User: A phenylalanine sits in a loop of my target, a DUF538 family protein from Rosales. How does this 85-residue minibinder meet it?

Target: MGFFSFKQNLILSLTIFFSLFTKSLASQISVYQVLNDYDFPSGILPKGVENYDLDVSTGEFAAYFSGSCSFSLEDSYQLYYEPAIRGHISKGRLQSLKGVSVKLFWFWVNIVEVRRAGNDLEFSVGFAGAGFPVDNFEESPQCGCGLNCNFGVSSF

Starting binder: NDEKEKYLFPSGNSVKISLDYEKLEKAIDNAKDPEEALKMFFIFLAMLAAEGYNDGGVLYFFDDKDYDFLRKLLEKLRELFEKDQ

The two are predicted to dock like this:
């Protein structure tokens, strides 16, 4: 009796643990992992994507935030993500991108394509673009503070 | 060679800029309102200036092809403003 009860408790515990573990794994395919699978670093998107749609056969995608997302990078580039961004993704290429804008002078200009070229990411606004090292995009920005999210509160 | 590649500053961060003259020509030809053409003009000037920012002035990289496209943009602007009378 004690021998049977011990084995049953162990089996039940392992079964529950495995079930919880597998459920967790099944729910963890994030948009950021999808980006990595398409040869993009996670930093192409800010943190806070709530859900996404992807048609693997066509590459059509949409990513959804709870609201619009804006931040500055390097105190120079002001970026704006609409609550829903859309486009077409293939290996190393985001095309027909909608809902992502950068401020140039006093104009908001849509980023329409992002392409991975070796160790560089090339961002296009159409006839003009800029390339940055892929390593600059390993971390996803936060809405508001970007990459400089040290609230330094101060912890004295 | 219909593309120009440059590096955009700031210091310590390497930025490569690009101009696709074929896409620029199509965008100029298809422009329908003055605001669109004005944006193209300023984006074009910004790209020409970017490489010279830390190494000199914008005119260091202004060649005959850039003059041709600047003139095309100014002519397109004039055309669109005349239609807007």
């Amino acid at each position: 009796m004690g021998f049977f009860s011990f084995k049953q408790n162990l089996i039940l515990s392992l079964t529950i643990f495995f079930s919880l573990f597998t459920k967790s794994l099944a729910s963890q395919i994030s948009v950021y992992q999808v980006l990595n699978d398409y040869d993009f670093p996670s930093g192409i998107l800010p943190k806070g994507v709530e859900n996404y749609d992807l048609d693997v056969s066509t590459g059509e995608f949409a990513a959804y935030f709870s609201g619009s997302c804006s931040f500055s990078l390097e105190d120079s580039y002001q970026l704006y993500y609409e609550p829903a961004i859309r486009g077409h993704i293939s290996k190393g290429r985001l095309q027909s991108l909608k809902g992502v804008s950068v401020k140039l002078f006093w104009f908001w200009v849509n980023i329409v394509e992002v392409r991975r070229a070796g160790n560089d990411l090339e961002f296009s606004v159409g006839f003009a673009g800029a390339g940055f090292p892929v390593d600059n995009f390993e971390e996803s920005p936060q809405c508001g503070c970007g990459l400089n999210c040290n609230f330094g509160v101060s912890s004295f | 060679n219909d593309e120009k590649e440059k590096y955009l500053f700031p210091s310590g961060n390497s930025v490569k800029i690009s101009l696709d003259y074929e896409k620029l020509e199509k965008a100029i030809d298809n422009a329908k309102d003055p605001e669109e053409a004005l944006k193209m003009f300023f984006i074009f000037l910004a790209m020409l200036a970017a490489e010279g920012y830390n190494d000199g002035g914008v005119l260091y990289f202004f060649d005959d092809k850039d003059y041709d496209f600047l003139r095309k943009l100014l002519e397109k602007l004039r055309e669109l403003f005349e239609k807007d009378q």

Expert: That residue, target Phe127, touches binder Leu19, Asp20, Lys23, Leu24, Met40 and Ile43. The binder's strand pairs with the target backbone from Phe127 to Gly131, while its third helix covers target Leu104, Phe105, Trp106 and Phe107. All structures and outcomes here are computed predictions of the interface, not measurements. Each step modifies the parent, the best design so far.

User: What happens with Leu8Tyr, Leu19Val, Asp20Phe and Lys23Thr?

Expert: Predicted affinity decreases sharply, and no reliable pose emerges. Binder Leu8 only grazes target Tyr77, but the other replaced residues all lie against target Phe127, so disturbing that cluster may be the cause.

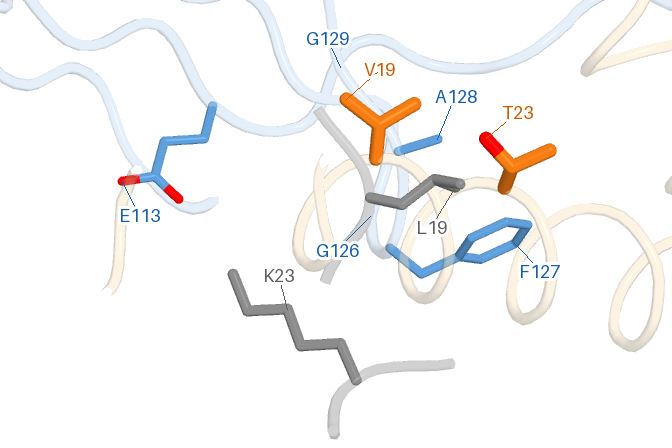
Leu19Val and Lys23Thr overlaid on the parent's pose near target Phe127, with old side chains gray, new ones orange and target residues blue. These views use one predicted model apiece and draw its polar contacts as dashes; some don't hold up in repeat predictions, and the text doesn't count them.

User: And Ser14Phe, Lys16Glu, Lys23Gln and Met40Gln?

Expert: They come out far behind in the prediction, with no dependable placement. In the parent, binder Ser14 brushes target Phe132, binder Lys16 pairs with target Gly131, and binder Lys23 and Met40 flank target Phe127. Polar glutamines may suit that ring poorly, though no replacement is isolated.

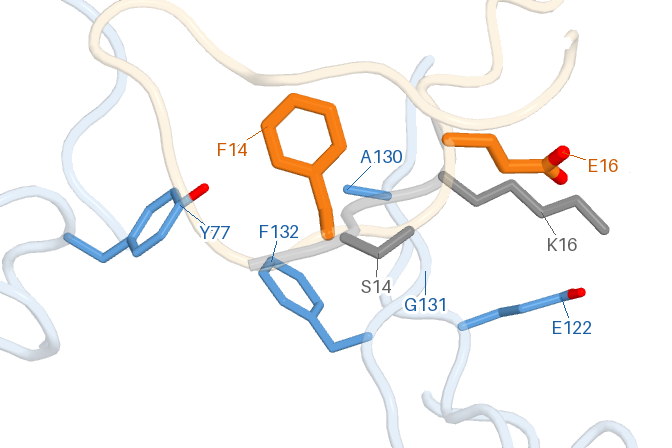
Lys16Glu and Ser14Phe near target Glu122, Gly131 and Phe132.

User: What about Leu8Phe, Asn13Gln, Leu24Val and Phe44Tyr?

Expert: These are predicted to destabilize the complex severely, leaving its geometry uncertain. Of the original residues, only binder Leu24 rests firmly on the target, at Phe127. A shorter valine might not reach it.

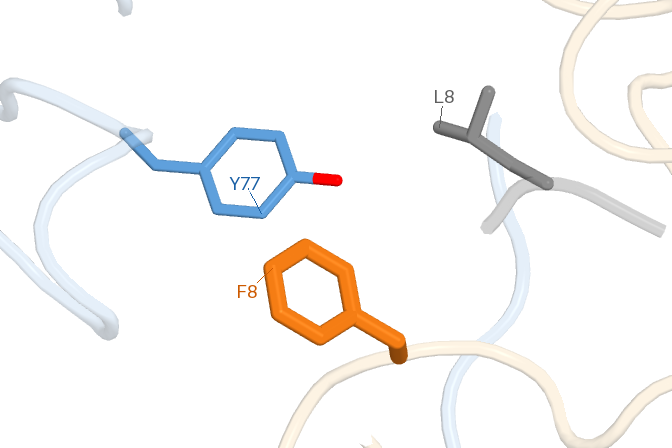
Leu8Phe overlaid on the parent's pose beside target Tyr77.

User: How do Lys16Gln, Asp20Phe, Ile43Val and Ala46Met fare?

Expert: The variant is predicted to bind much worse and has no trustworthy pose. The replacements affect both the strand pairing and the third helix, where binder Ile43 meets target Leu104, Val109 and Phe127, and binder Ala46 meets target Phe105. The damage could arise in either region.

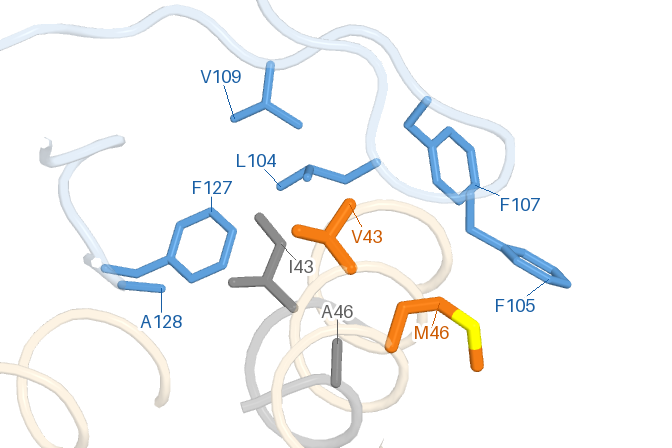
Ile43Val and Ala46Met near target Leu104, Phe105 and Phe127.

User: What do Pro10Ala, Ser11Leu, Asn13Arg and Met47Phe do?

Expert: They are predicted to stabilize the complex, and this becomes the parent. Binder positions 10 and 11, previously without steady contacts, now make backbone hydrogen bonds to target Tyr77, while binder Arg13 skims target Glu74. Binder Phe47 spans target Val125, Ala128 and Gly129, where methionine reached only Ala128.

The pose shifts, pairing binder Val15 with target Gly131 but taking binder Leu19 off target Phe127. Removing proline may free the first helix's backbone, and the ring may cover the small target residues better, but neither is tested alone.

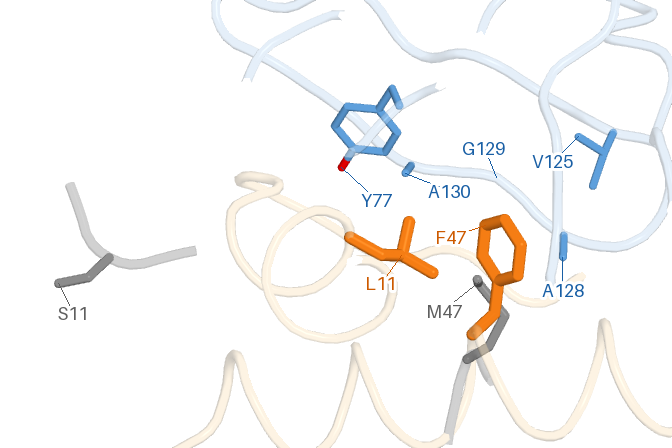
Met47Phe and Ser11Leu with target Tyr77, Val125, Ala128 and Gly129.

User: From there, what about Lys39Glu and Phe47Pro?

Expert: Predicted affinity decreases. Binder Glu39 still lies against target Phe107, but Pro47 gives up the ring's contacts, and binder Leu11 loses its bond to target Tyr77. Proline probably costs packing and may distort the helix.

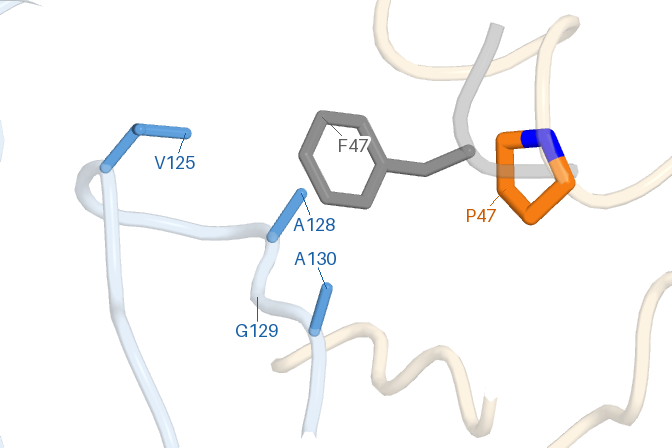
Phe47Pro near target Val125, Ala128 and Gly129.

User: And Leu11Ile with Ser18Glu?

Expert: The pair is predicted to be very harmful. Binder Ile11 only brushes target Tyr77, without leucine's backbone bond. Binder Glu18 keeps its pairing with target Gly129 but brings a negative charge close to target Glu122, so repulsion is a plausible contributor.

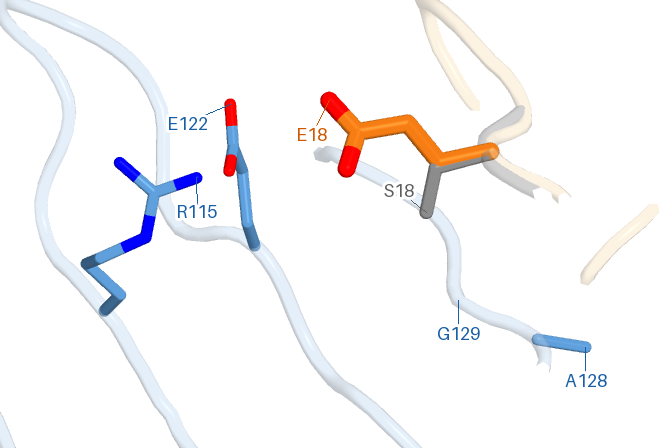
Ser18Glu near target Arg115, Glu122 and Gly129.

User: What follows from Lys6Tyr, Ala10Arg, Lys39Val and Ile43Val?

Expert: This step comes out behind in the prediction. Binder Arg10 adds a hydrogen bond to target Ser76, but Tyr6 loses lysine's backbone bond to that residue, and binder Leu11 lets go of target Tyr77. Both valines keep their predecessors' partners, though smaller side chains may pack less snugly.

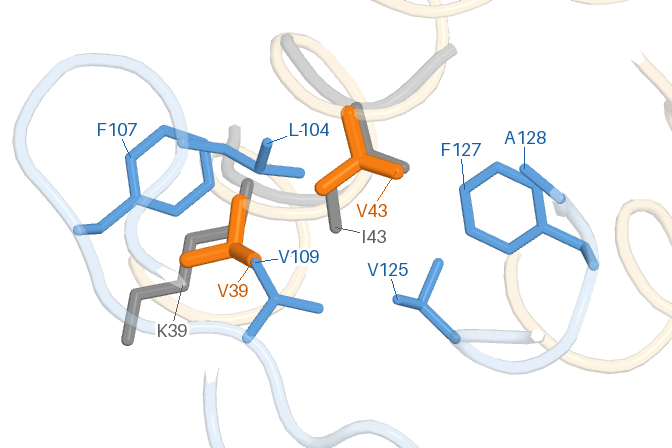
Ile43Val and Lys39Val near target Leu104, Phe107, Val109 and Phe127.

User: How about Lys16Gly and Glu51Arg?

Expert: Predicted affinity increases, and both carry forward into the new parent. Binder Lys16 had a salt bridge with target Glu122 but also sat near the positive target Arg115. Glycine drops both interactions and keeps the backbone bond to target Gly131, while binder Tyr7 gains packing on target Lys103. Position 51 has no steady contact before or after. Relief of repulsion or crowding may help, but the credit belongs to the pair.

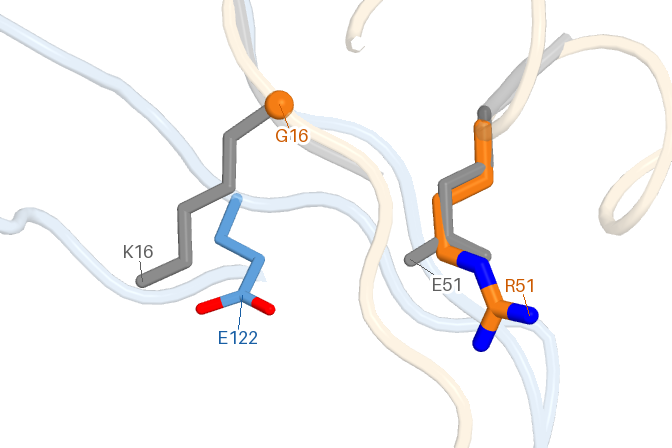
Lys16Gly and Glu51Arg, shown with target Glu122.

User: What about Lys4Phe and Phe42Thr?

Expert: The design is predicted to bind worse. Binder Phe42 lay against target Phe105, Trp106 and Phe107, whereas threonine reaches only Phe107. Binder Phe4 picks up target Phe105, apparently too little compensation, and the salt bridge from binder Arg13 to target Glu74 also disappears.

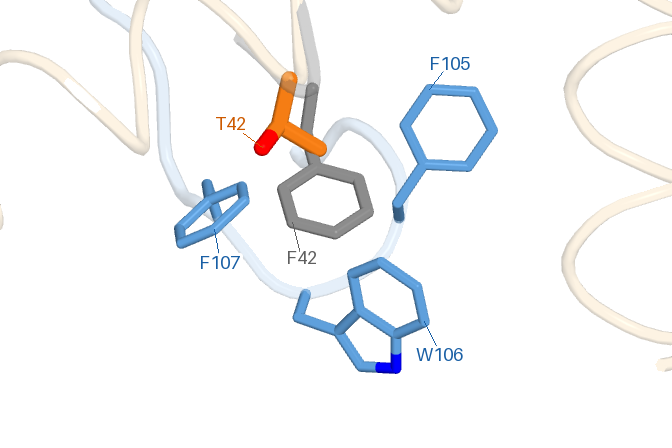
Phe42Thr beside target Phe105, Trp106 and Phe107.

User: And Tyr7Phe with Ser14Ala?

Expert: They are predicted to be harmless but bring no gain, so the parent stays. Without its hydroxyl, binder residue 7 loses a hydrogen bond to the backbone of target Lys103 and settles against target Tyr77 and Leu104. Binder Ala14 touches target Phe132 as serine did. Neither hydroxyl seems essential.

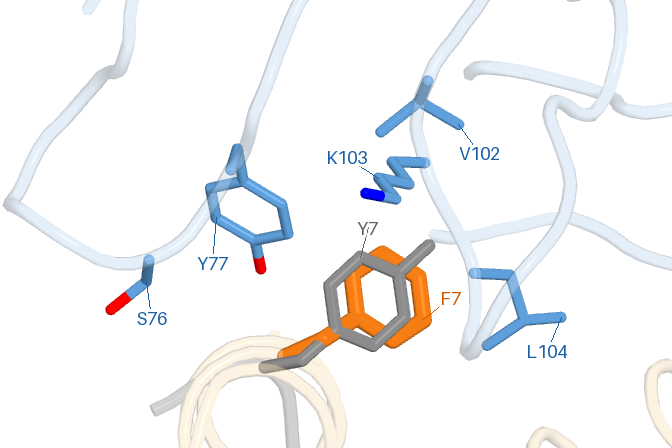
Tyr7Phe near target Tyr77, Lys103 and Leu104.

User: What do Ser18Leu and Leu24Glu do?

Expert: They are predicted to destabilize the complex greatly, and no convincing pose remains. Binder Ser18 paired with target Gly129, and binder Leu24 rested on target Phe127. A carboxylate is probably a poor neighbour for that ring, and leucine may crowd the paired strands.

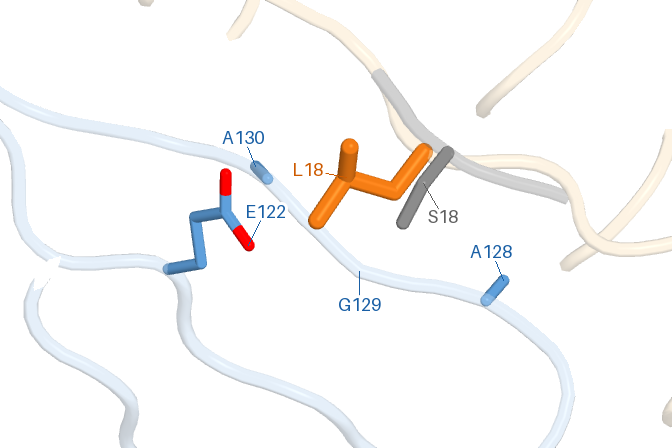
Ser18Leu near target Glu122 and Gly129.

User: What happens with Gly16Leu and Ile43Phe?

Expert: Predicted affinity decreases steeply, with no reliable docking. Both add bulk, one opposite target Gly131 and the other among target Leu104, Phe107, Val109 and Phe127. Overfilling that hydrophobic hollow is one possible explanation.

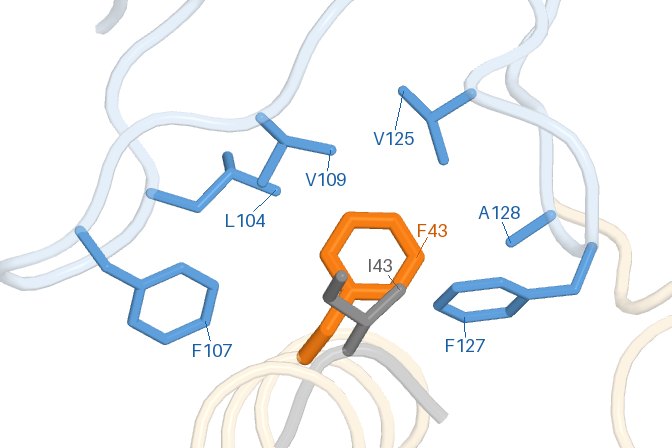
Ile43Phe among target Leu104, Phe107, Val109 and Phe127.

User: How do Ala10Ser, Ser14Lys, Asp20Met and Phe44Leu compare?

Expert: They come out far behind in the prediction, without a credible pose. In the parent, binder Ala10 sits on target Tyr77, binder Ser14 on target Phe132, and binder Asp20 and Phe44 on target Phe127. With so much altered, no single cause stands out.

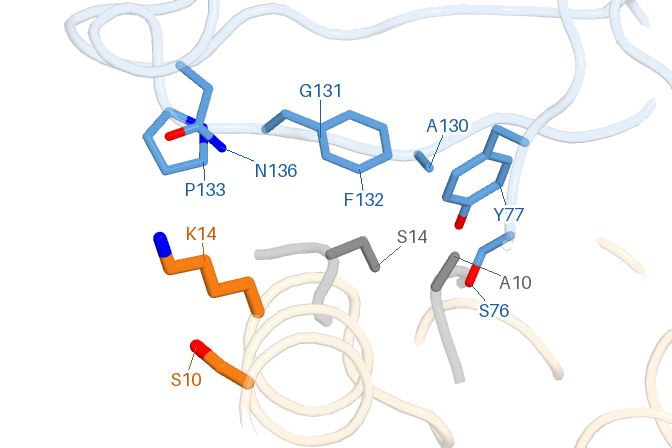
Ser14Lys and Ala10Ser near target Tyr77 and Phe132.

User: And Ile17Leu with Asp20Asn?

Expert: These are predicted to be strongly harmful. Binder Leu17 still touches target Ala130, and Asn20 keeps the backbone bond and packing with target Phe127. Binder Phe47 loses target Val125 while binder Leu19 regains target Phe127. The contacts do not explain so large a drop.

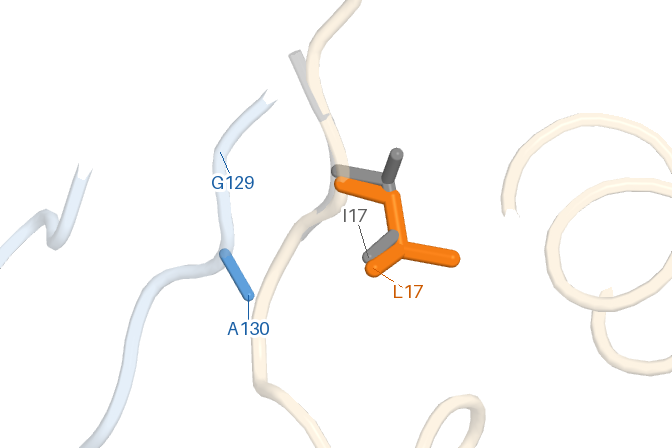
Ile17Leu beside target Gly129 and Ala130.

User: What about Val15Arg, Asp20Met, Lys39Met and Met40Ile?

Expert: The variant is predicted to bind far worse, and its placement is uncertain. Binder Val15 fitted against target Asp120, Gly131, Phe132 and Pro133, where arginine may be too long. The other replacements alter packing on target Phe127 and Phe107, so the blame cannot be assigned.

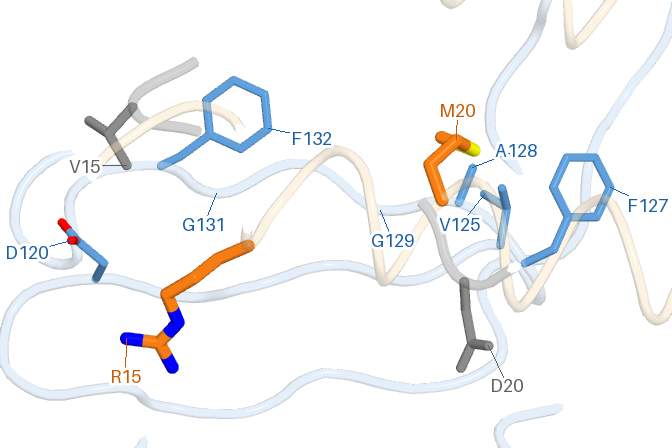
Val15Arg and Asp20Met overlaid on the parent's pose near target Asp120, Phe127 and Phe132.

User: What do Gly16Ala, Lys23Leu, Ile43Leu and Ala46Phe do?

Expert: They are predicted to destabilize the complex. Binder Ala16, Leu23 and Phe46 keep their predecessors' partners, but Leu43 trades target Leu104 for Val125. Binder Tyr7 moves from target Lys103 and Leu104 to Phe105, which binder Phe42 no longer touches. The larger residue at 46 may be displacing these neighbours.

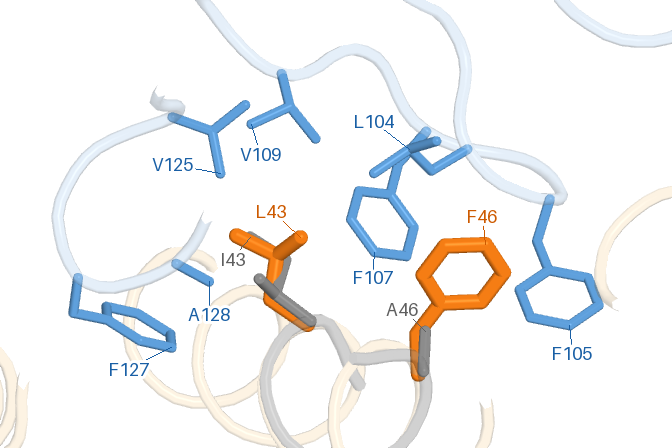
Ile43Leu and Ala46Phe near target Leu104, Phe105, Val125 and Phe127.

User: Which design is best overall?

Expert: The one carrying Pro10Ala, Ser11Leu, Asn13Arg, Met47Phe, Lys16Gly and Glu51Arg. It is predicted to bind far better than the start, with a confidently modelled interface.

Final binder: NDEKEKYLFALGRSVGISLDYEKLEKAIDNAKDPEEALKMFFIFLAFLAARGYNDGGVLYFFDDKDYDFLRKLLEKLRELFEKDQ

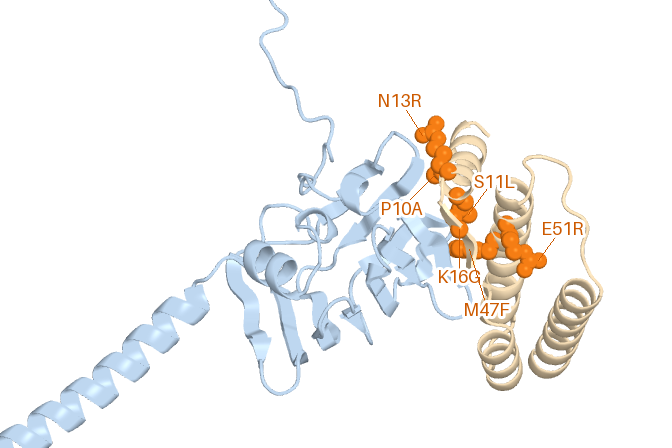
The whole final complex, with the target pale blue, the binder pale orange and side chains that differ from the start as orange spheres.

User: So what does this target want from a binder?

Expert: The predictions favor a strand paired with the target backbone from Phe127 to Gly131, with binder Val15 and Ile17 for packing and small residues at 16 and 18. Around target Phe127, they favor keeping binder Asp20, Lys23, Leu24, Met40 and Phe44. Every variant replacing Asp20 falls far behind, though always alongside other replacements.

On the binder's third helix, they favor an aromatic ring at 42 against target Phe105, Trp106 and Phe107, isoleucine at 43, alanine at 46, and phenylalanine at 47 over target Val125, Ala128 and Gly129. On the first helix, they favor an aromatic residue at 7, alanine at 10 against target Tyr77, and salt bridges from binder Glu3 to target Lys103 and binder Arg13 to target Glu74.

As inferences from combined replacements, they argue against negative charge at binder 18 or 24, proline at 10 or 47, a small side chain at 42, and extra bulk at 16, 43 or 46.